Minibinder design against a head-tail connector protein

The target is a head-tail connector protein from Gottschalkiaceae bacterium SANA, possibly a single domain of it. Proteins of this family help join head to tail in tailed phages. The binder is a 63-residue minibinder.

Target sequence: MSTKLIAPAVTLPVELALVKQHLRLDVEDLSEDVLLNQFIRAAEGICEQYQGRVYSKKTYRNFSDHIPSFVKLPFPPLAAVVDVKLKLQDGTELTIPSADYYVDTASFCGRMIMKDPWKYAGFEIEPSGFQITFESGYEKIPESYAQALLLVIGQFYENRENLSPVNLFEIPFGVKALLAADRVVNV
Starting binder sequence: GPDDDDRDEDEEIREMMQQQMFEEMMEQFMEEFAAAENGKDGKKEKAILLFLFIVLVYLYLFQ

Backbone model:
Amino acid sequence: MSTKLIAPAVTLPVELALVKQHLRLDVEDLSEDVLLNQFIRAAEGICEQYQGRVYSKKTYRNFSDHIPSFVKLPFPPLAAVVDVKLKLQDGTELTIPSADYYVDTASFCGRMIMKDPWKYAGFEIEPSGFQITFESGYEKIPESYAQALLLVIGQFYENRENLSPVNLFEIPFGVKALLAADRVVNV
Amino acid sequence: GPDDDDRDEDEEIREMMQQQMFEEMMEQFMEEFAAAENGKDGKKEKAILLFLFIVLVYLYLFQ
């Protein structure tokens, strides 16, 4: 079983205007927008890496050699299953209708659950031919995650002229505290 | 021991997921770096991107 990123995030996890307000910048001053967008993405990556959760929505594809009864999908939170497909040995492709599976988005790590996995047992699928395309991330991240992002962005912005690993060596204690409750530690 | 097998498996999945998250983040930065190199924005933006790349590698190593 493997999972690949199919489409990266196209939305930001926090509004640029909110970032400017937090930094006490004029919201209508656009001169640093490219820099601020870079800081937002860096902060997102750091917090995602620390916490083990996806913030801005991304699309992944999970690959399996066999049709399972269920799949625990990585990269929480699961937002939606886009499609489930069988790649057959004869080169054709079968889309499993959404009526044939349940999607559990309520659990900490989401699942796709086949209603009757035997329904498709007669098909000869190729290696990695069972494919789940799914979306991970939030419509709106929790406020504590947004605050963690703003703290990291603030540190990047304060040190933008003299960036060095020493200036950023001690990640703010508040970031770890804001993210700890939902951190994926024992999956 | 058998009691540790589930724990080891969960840790392996967590490490794989976090490594993939790191790789995705680094790919995004390399794309942004390439875009900045082709633009007129100059040395300041490229220096910031390079520094952010180094910080992200550093934080990945010291998780």

The site centers on a target helix that shows Leu35, Gln38, Phe39, Arg41, Ala42, Gly45, Ile46 and Gln49. Phe156 and Asn159 sit on another helix, beside a loop running from Asn162 to Ile171. At the other end lie the strand residues Ser2 to Leu5, Lys58, Tyr60 and Lys72, and the loop residues Pro74 and Phe75. The surface is therefore largely greasy, with polar side chains and a few positive charges around it.

Every structure and every binding outcome on this page is calculated; nothing has been measured. The starting binder has two helices, and the model finds no reliable placement for it on the target. Each candidate is compared with the incumbent, the best design so far, and replaces it only if it is predicted to be better.

1. Candidate Asp10Tyr + Ile54Val changes one residue on each binder helix. Should the binder carry both mutations, its affinity for the target is predicted to hold roughly steady. Asp10Tyr trades a negative charge for an aromatic ring, while Ile54Val only trims a greasy side chain. Neither the old nor the new design has a dependable pose, so no contacts explain the result. The starting design remains the incumbent.

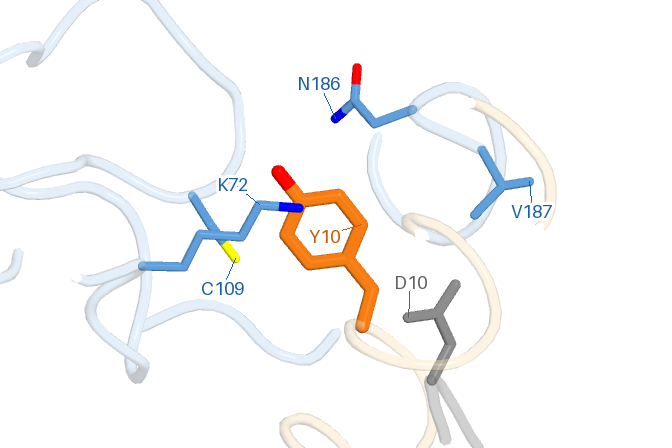
Close-up of Asp10Tyr near target residues Lys72, Cys109, Asn186 and Val187, with the old side chain in gray, the new one in orange and the target's residues in blue. Only one of the repeated predictions is pictured each time, with dashes for its possible hydrogen bonds; the text follows the consensus of the predictions, so the two can differ.

2. Candidate Ile48Lys puts a positive charge on the binder's second helix. Seemingly, the variant's predicted affinity for the target, compared with that of the incumbent, is about the same. Lysine is long and charged where isoleucine is compact and greasy, but again neither design is placed with confidence. The result says little about what this position needs once the binder is docked. The incumbent stays.

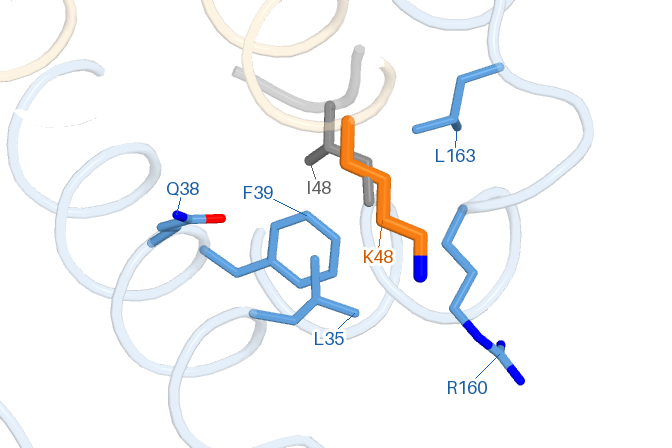
Close-up of Ile48Lys, with target residues Leu35, Gln38, Phe39, Arg160 and Leu163.

3. Candidate Phe51Trp enlarges an aromatic residue on the second helix. The mutation is predicted to boost affinity for the target by a large margin. Phe51 had no reliable contacts; Trp51 is modelled against the target's Phe156 and Leu163. A likely reason is that the broader ring covers more of this greasy patch. Phe51Trp is carried forward into the new incumbent.

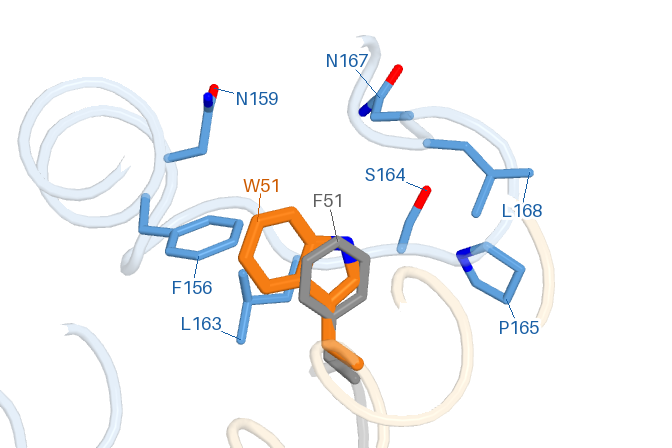
Close-up of Phe51Trp, with target residues Phe156, Asn159, Leu163, Ser164, Pro165, Asn167 and Leu168.

4. Candidate Met21His changes the first helix. Should the binder carry it, its affinity for the target is predicted to fall steeply. In the incumbent, Met21 lies against the target's Gln49, Arg53 and Phe75. With His21 the confident pose is gone, and those contacts with it. Histidine is more polar than methionine, which probably suits a contact with Phe75 less well. The incumbent stays.

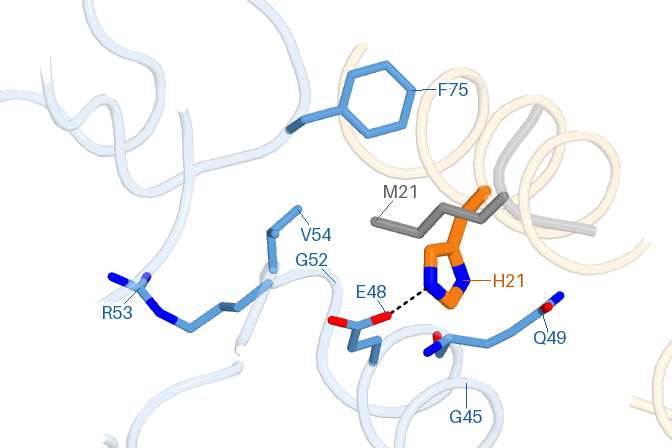
Close-up of Met21His, with target residues Gly45, Glu48, Gln49, Gly52, Arg53, Val54 and Phe75.

5. Candidate Val55Thr makes a second-helix side chain more polar at nearly the same size. Seemingly, its predicted affinity, compared with that of the incumbent, is about the same. Val55 rests on the target's Phe169, whereas Thr55 makes only a glancing contact with Phe156. The exchange suggests that this contact contributes little here. The incumbent stays.

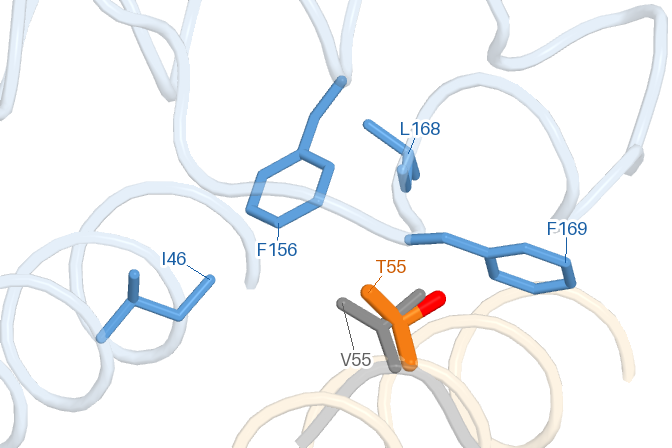
Close-up of Val55Thr, with target residues Ile46, Phe156, Leu168 and Phe169.

6. Candidate Leu52Arg places a long, charged side chain on the second helix. The mutation is predicted to compromise affinity for the target severely. Leu52 nestles among the target's Gln38, Phe39, Ala42 and Phe156; with Arg52, no trustworthy pose remains. Arginine's charge is probably costly to bury in a pocket lined mostly by greasy side chains. The incumbent stays.

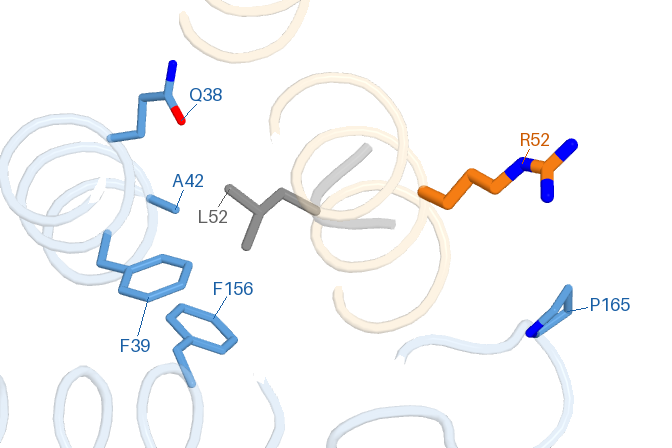
Close-up of Leu52Arg, laid onto the earlier design's pose, with target residues Gln38, Phe39, Ala42, Phe156 and Pro165.

7. Candidate Met25Phe swaps a flexible side chain on the first helix for a rigid ring. Should the binder carry it, its affinity for the target is predicted to fall sharply. Met25 touches the target's Gly45; Phe25 touches both Gly45 and Ala42, yet the whole pose shifts. Binder residue Glu45 loses its hydrogen bond to Gln38, Ile48 leaves Leu163, and Leu49 leaves Gln38. The stiff ring may fit poorly here, so that a local gain costs contacts elsewhere. The incumbent stays.

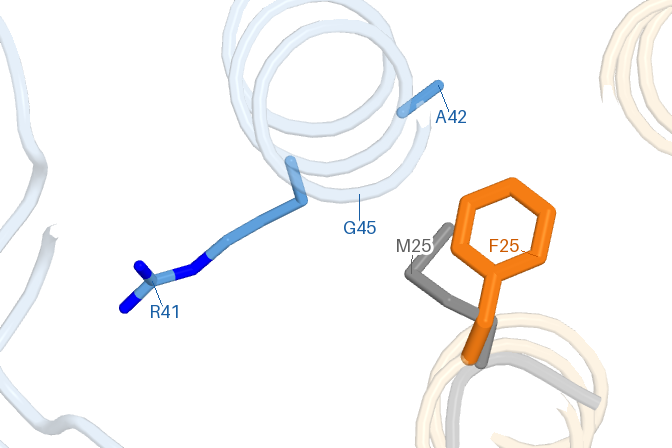
Close-up of Met25Phe, with target residues Arg41, Ala42 and Gly45.

8. Candidate Met21Asn returns to position 21 with a small polar side chain. Seemingly, its predicted affinity, compared with that of the incumbent, is far lower. The contacts of Met21 with the target's Gln49, Arg53 and Phe75 disappear along with the confident pose, as they do with histidine. Both replacements are more polar than methionine, so a greasy side chain seems to matter here. The incumbent stays.

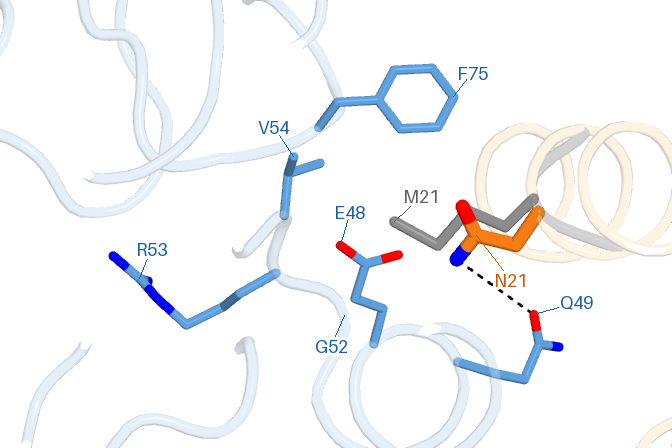
Close-up of Met21Asn, with target residues Glu48, Gln49, Gly52, Arg53, Val54 and Phe75.

9. Candidate Leu56Tyr + Leu59Asn introduces two polar groups on the second helix. Together, the mutations are predicted to boost affinity for the target by a large margin. Leu56 only touched the target's Ile46; Tyr56 touches Gly45, Ile46 and Gln49 and hydrogen-bonds to Gln49. Leu59 lay against Ile46, Phe169 and Ile171; the Asn59 side chain instead hydrogen-bonds to the backbone of Phe169 and Ile171 and rests on Glu170. Ile13, Ile54 and Val55 also gain contacts, with Lys72, Leu168 and Phe156 respectively. The new hydrogen bonds are a plausible cause, but the two mutations were not tested apart. Both are carried forward into the new incumbent.

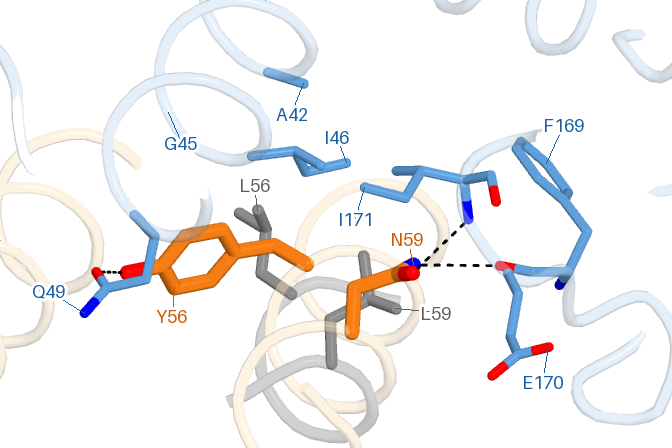
Close-up of Leu56Tyr and Leu59Asn, with target residues Ala42, Gly45, Ile46, Gln49, Phe169, Glu170 and Ile171.

10. Candidate Gln18Arg adds a positive charge to the first helix. Should the binder carry it, its affinity for the target is predicted to hold about steady. The Gln18 side chain hydrogen-bonds to the backbone of the target's Gln49, and that bond is lost. The bond from residue 18's own backbone to Gln49 remains. Small changes elsewhere go both ways: Ile13 leaves Lys72 and Met17 leaves Gly52, but Glu11 meets Val187 and Arg14 no longer sits near the like-charged Arg183. They may roughly cancel. The incumbent stays.

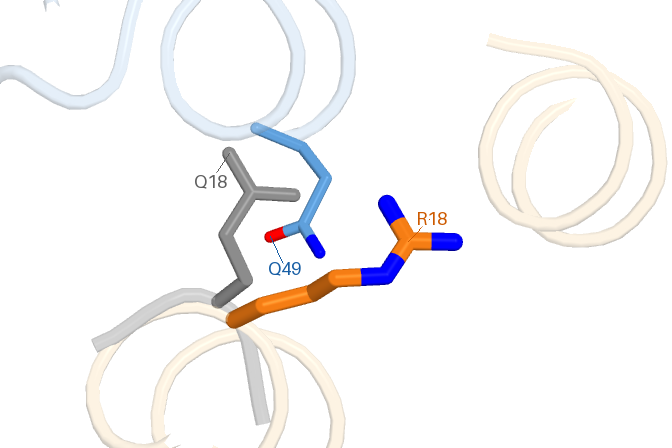
Close-up of Gln18Arg, with target residue Gln49.

11. Candidate Tyr56Trp revisits position 56 with a larger ring. Seemingly, its predicted affinity, compared with that of the incumbent, is lower, by a plain but not drastic margin. Tyr56 touches the target's Gly45, Ile46 and Gln49 and hydrogen-bonds to Gln49; Trp56 keeps only Ile46. Met21 also loses its contact with Glu48. Tryptophan lacks tyrosine's hydroxyl, and the missing hydrogen bond probably accounts for part of the drop. The incumbent stays.

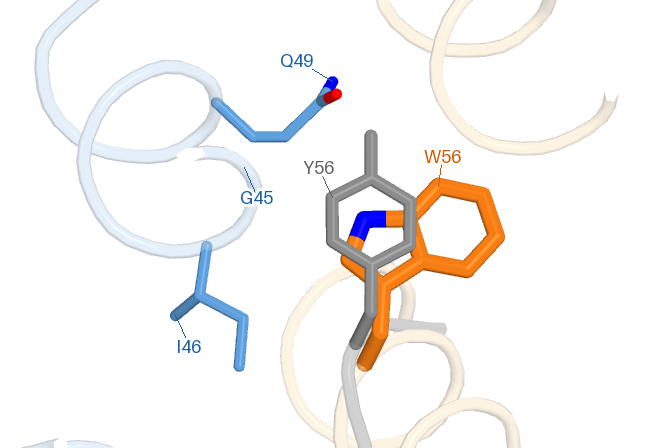
Close-up of Tyr56Trp, with target residues Gly45, Ile46 and Gln49.

12. Candidate Gln20Glu changes little but charge on the first helix. The mutation is predicted to compromise affinity for the target severely. Gln20 lies against the target's Phe75, and with Glu20 the confident pose is lost. A negative charge may be less welcome beside that ring, but this one contact does not fully explain so large a drop. The incumbent stays.

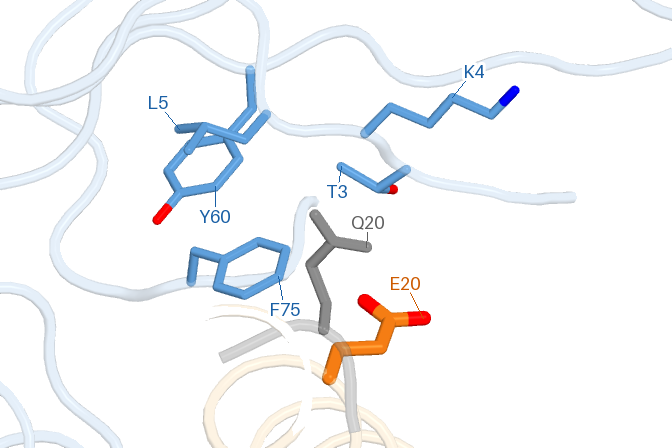
Close-up of Gln20Glu, with target residues Thr3, Lys4, Leu5, Tyr60 and Phe75.

13. Candidate Ile54Val, now tested alone and in a docked design, shortens a greasy side chain on the second helix. Should the binder carry it, its affinity for the target is predicted to stay about the same. Both isoleucine and valine rest on the target's Leu168, so the smaller side chain appears to be enough. Slight shifts elsewhere bring Gln18 against Gln49 and Trp51 against Arg160. The incumbent stays.

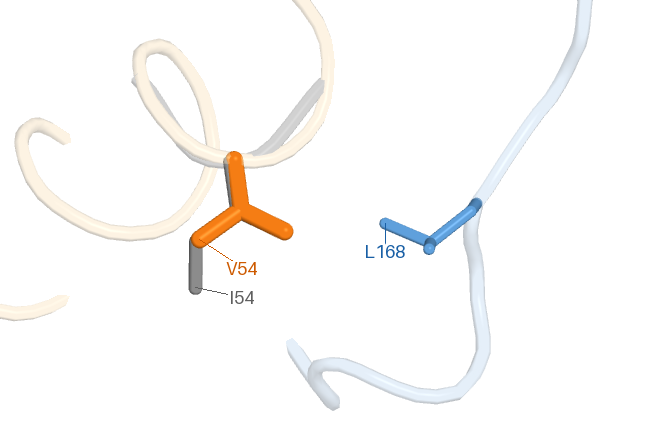
Close-up of Ile54Val, with target residue Leu168.

14. Candidate Gln28Trp puts a large aromatic side chain on the first helix. Seemingly, its predicted affinity, compared with that of the incumbent, is plainly higher. Gln28 touches the target's Arg41; Trp28 covers both Arg41 and Gln38. Binder residues Glu32 and Glu45 also reach Gln38, the former by a hydrogen bond, while Met21 loses Glu48 and Ile13 trades Lys72 for Met1. The gain probably comes from the larger surface laid against Arg41. Gln28Trp is carried forward into the new incumbent.

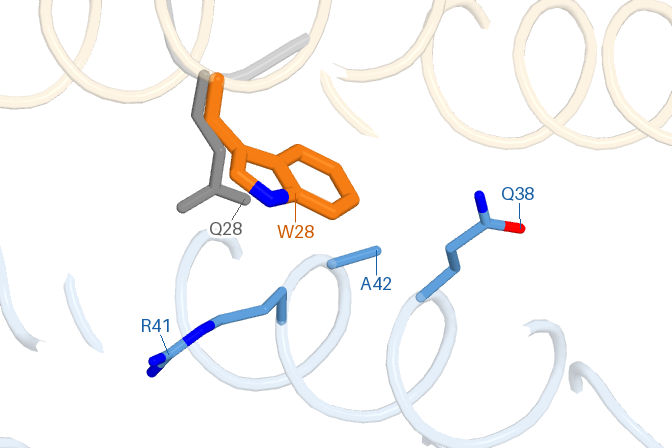
Close-up of Gln28Trp, with target residues Gln38, Arg41 and Ala42.

15. Candidate Gln18Leu makes position 18 greasy. The mutation is predicted to spare affinity for the target, with little change either way. The Gln18 side chain hydrogen-bonds to both the backbone and the side chain of the target's Gln49. Leu18 gives up those bonds but rests against Gln49, and its backbone hydrogen-bonds to the same residue. That contact may make up for the loss. The incumbent stays.

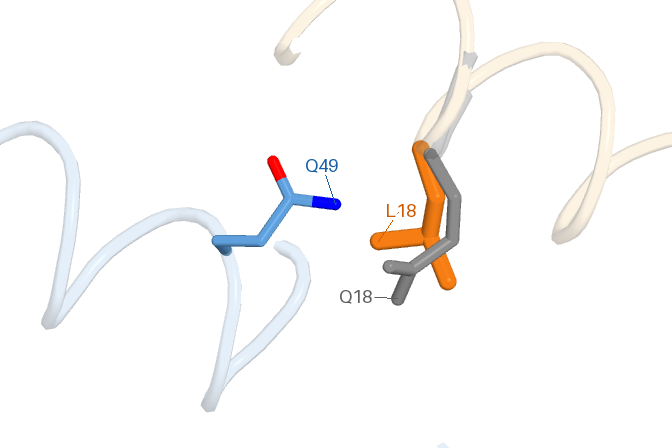
Close-up of Gln18Leu, with target residue Gln49.

16. Candidate Met16Gly removes a whole side chain from the first helix. Should the binder carry it, its affinity for the target is predicted to hold about steady. Met16 covers the target's Ser2, Thr3 and Pro74, while Gly16 has no lasting contact. Elsewhere, Lys44 forms a salt bridge with Glu161, which may offset some of the loss. The incumbent stays.

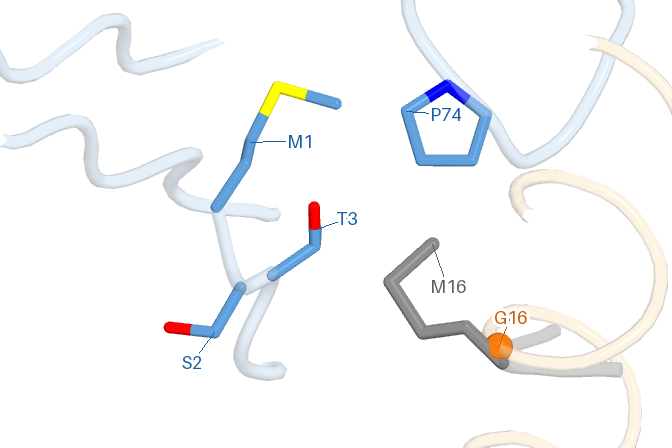
Close-up of Met16Gly, with target residues Met1, Ser2, Thr3 and Pro74.

17. Candidate Trp28Tyr exchanges one aromatic side chain for another. Seemingly, its predicted affinity, compared with that of the incumbent, is about the same. Trp28 touches the target's Gln38 and Arg41; Tyr28 keeps only Arg41. The shared contact suggests that an aromatic ring beside Arg41 matters more than the extra reach to Gln38. The incumbent stays.

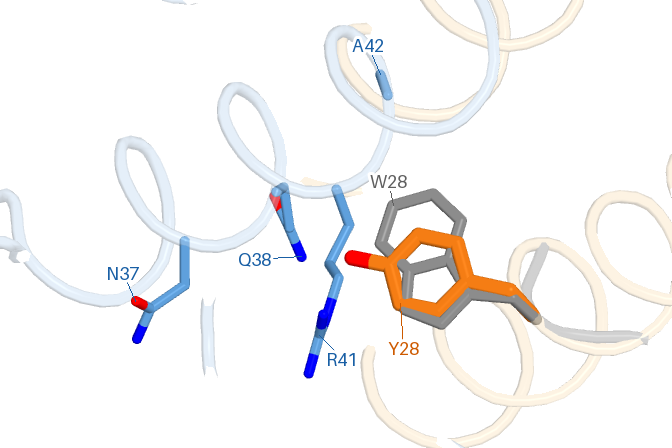
Close-up of Trp28Tyr, with target residues Asn37, Gln38, Arg41 and Ala42.

The overall best is the incumbent from candidate 14, which carries Phe51Trp, Leu56Tyr, Leu59Asn and Gln28Trp. It is predicted to bind far better than the starting design, and its modelled pose is confident.

Final binder sequence: GPDDDDRDEDEEIREMMQQQMFEEMMEWFMEEFAAAENGKDGKKEKAILLWLFIVYVYNYLFQ

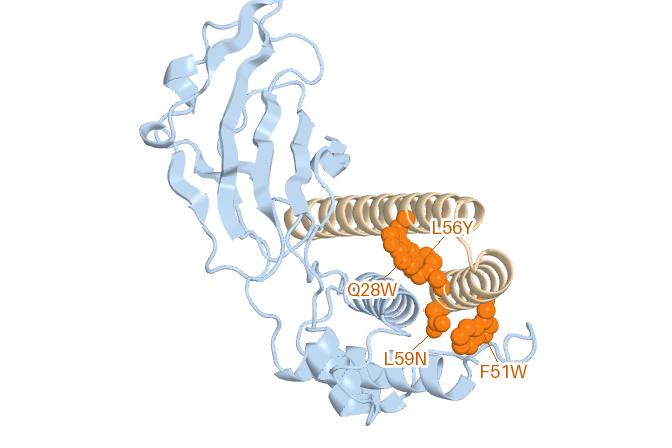
The whole final complex, with the target in pale blue, the binder in pale orange and the side chains that differ from the start as orange spheres.

What this target wants from a binder

The predictions favor a greasy core on the second helix. Position 52 wants an uncharged, greasy side chain among Gln38, Phe39, Ala42 and Phe156, and position 51 favors tryptophan over phenylalanine beside Phe156 and Leu163. Position 54 accepts isoleucine or valine against Leu168, and position 55 tolerates threonine.

On the first helix, position 21 favors methionine over histidine or asparagine near Gln49 and Phe75. Position 25 favors methionine over the stiffer phenylalanine beside Gly45, and position 20 favors neutral glutamine over glutamate. Position 28 gains from an aromatic ring over Arg41, with tryptophan and tyrosine about equal. Positions 16 and 18 are forgiving.

Polar groups help where they find partners. Tyrosine at 56 does better than tryptophan, probably through its hydrogen bond to Gln49. Asparagine at 59 reaches the backbone of Phe169 and Ile171, but its own share of the gain is unknown, since it arrived together with Tyr56.

The main things to avoid are charge in the greasy pocket, polar replacements at 21 and rigid bulk at 25. Positions 10 and 48 remain open: their mutations were tried only before the binder had a dependable pose. In the final model, Asp10 forms a salt bridge with Lys72 and Ile48 rests on Leu35 and Leu163, so both are reasonable to keep.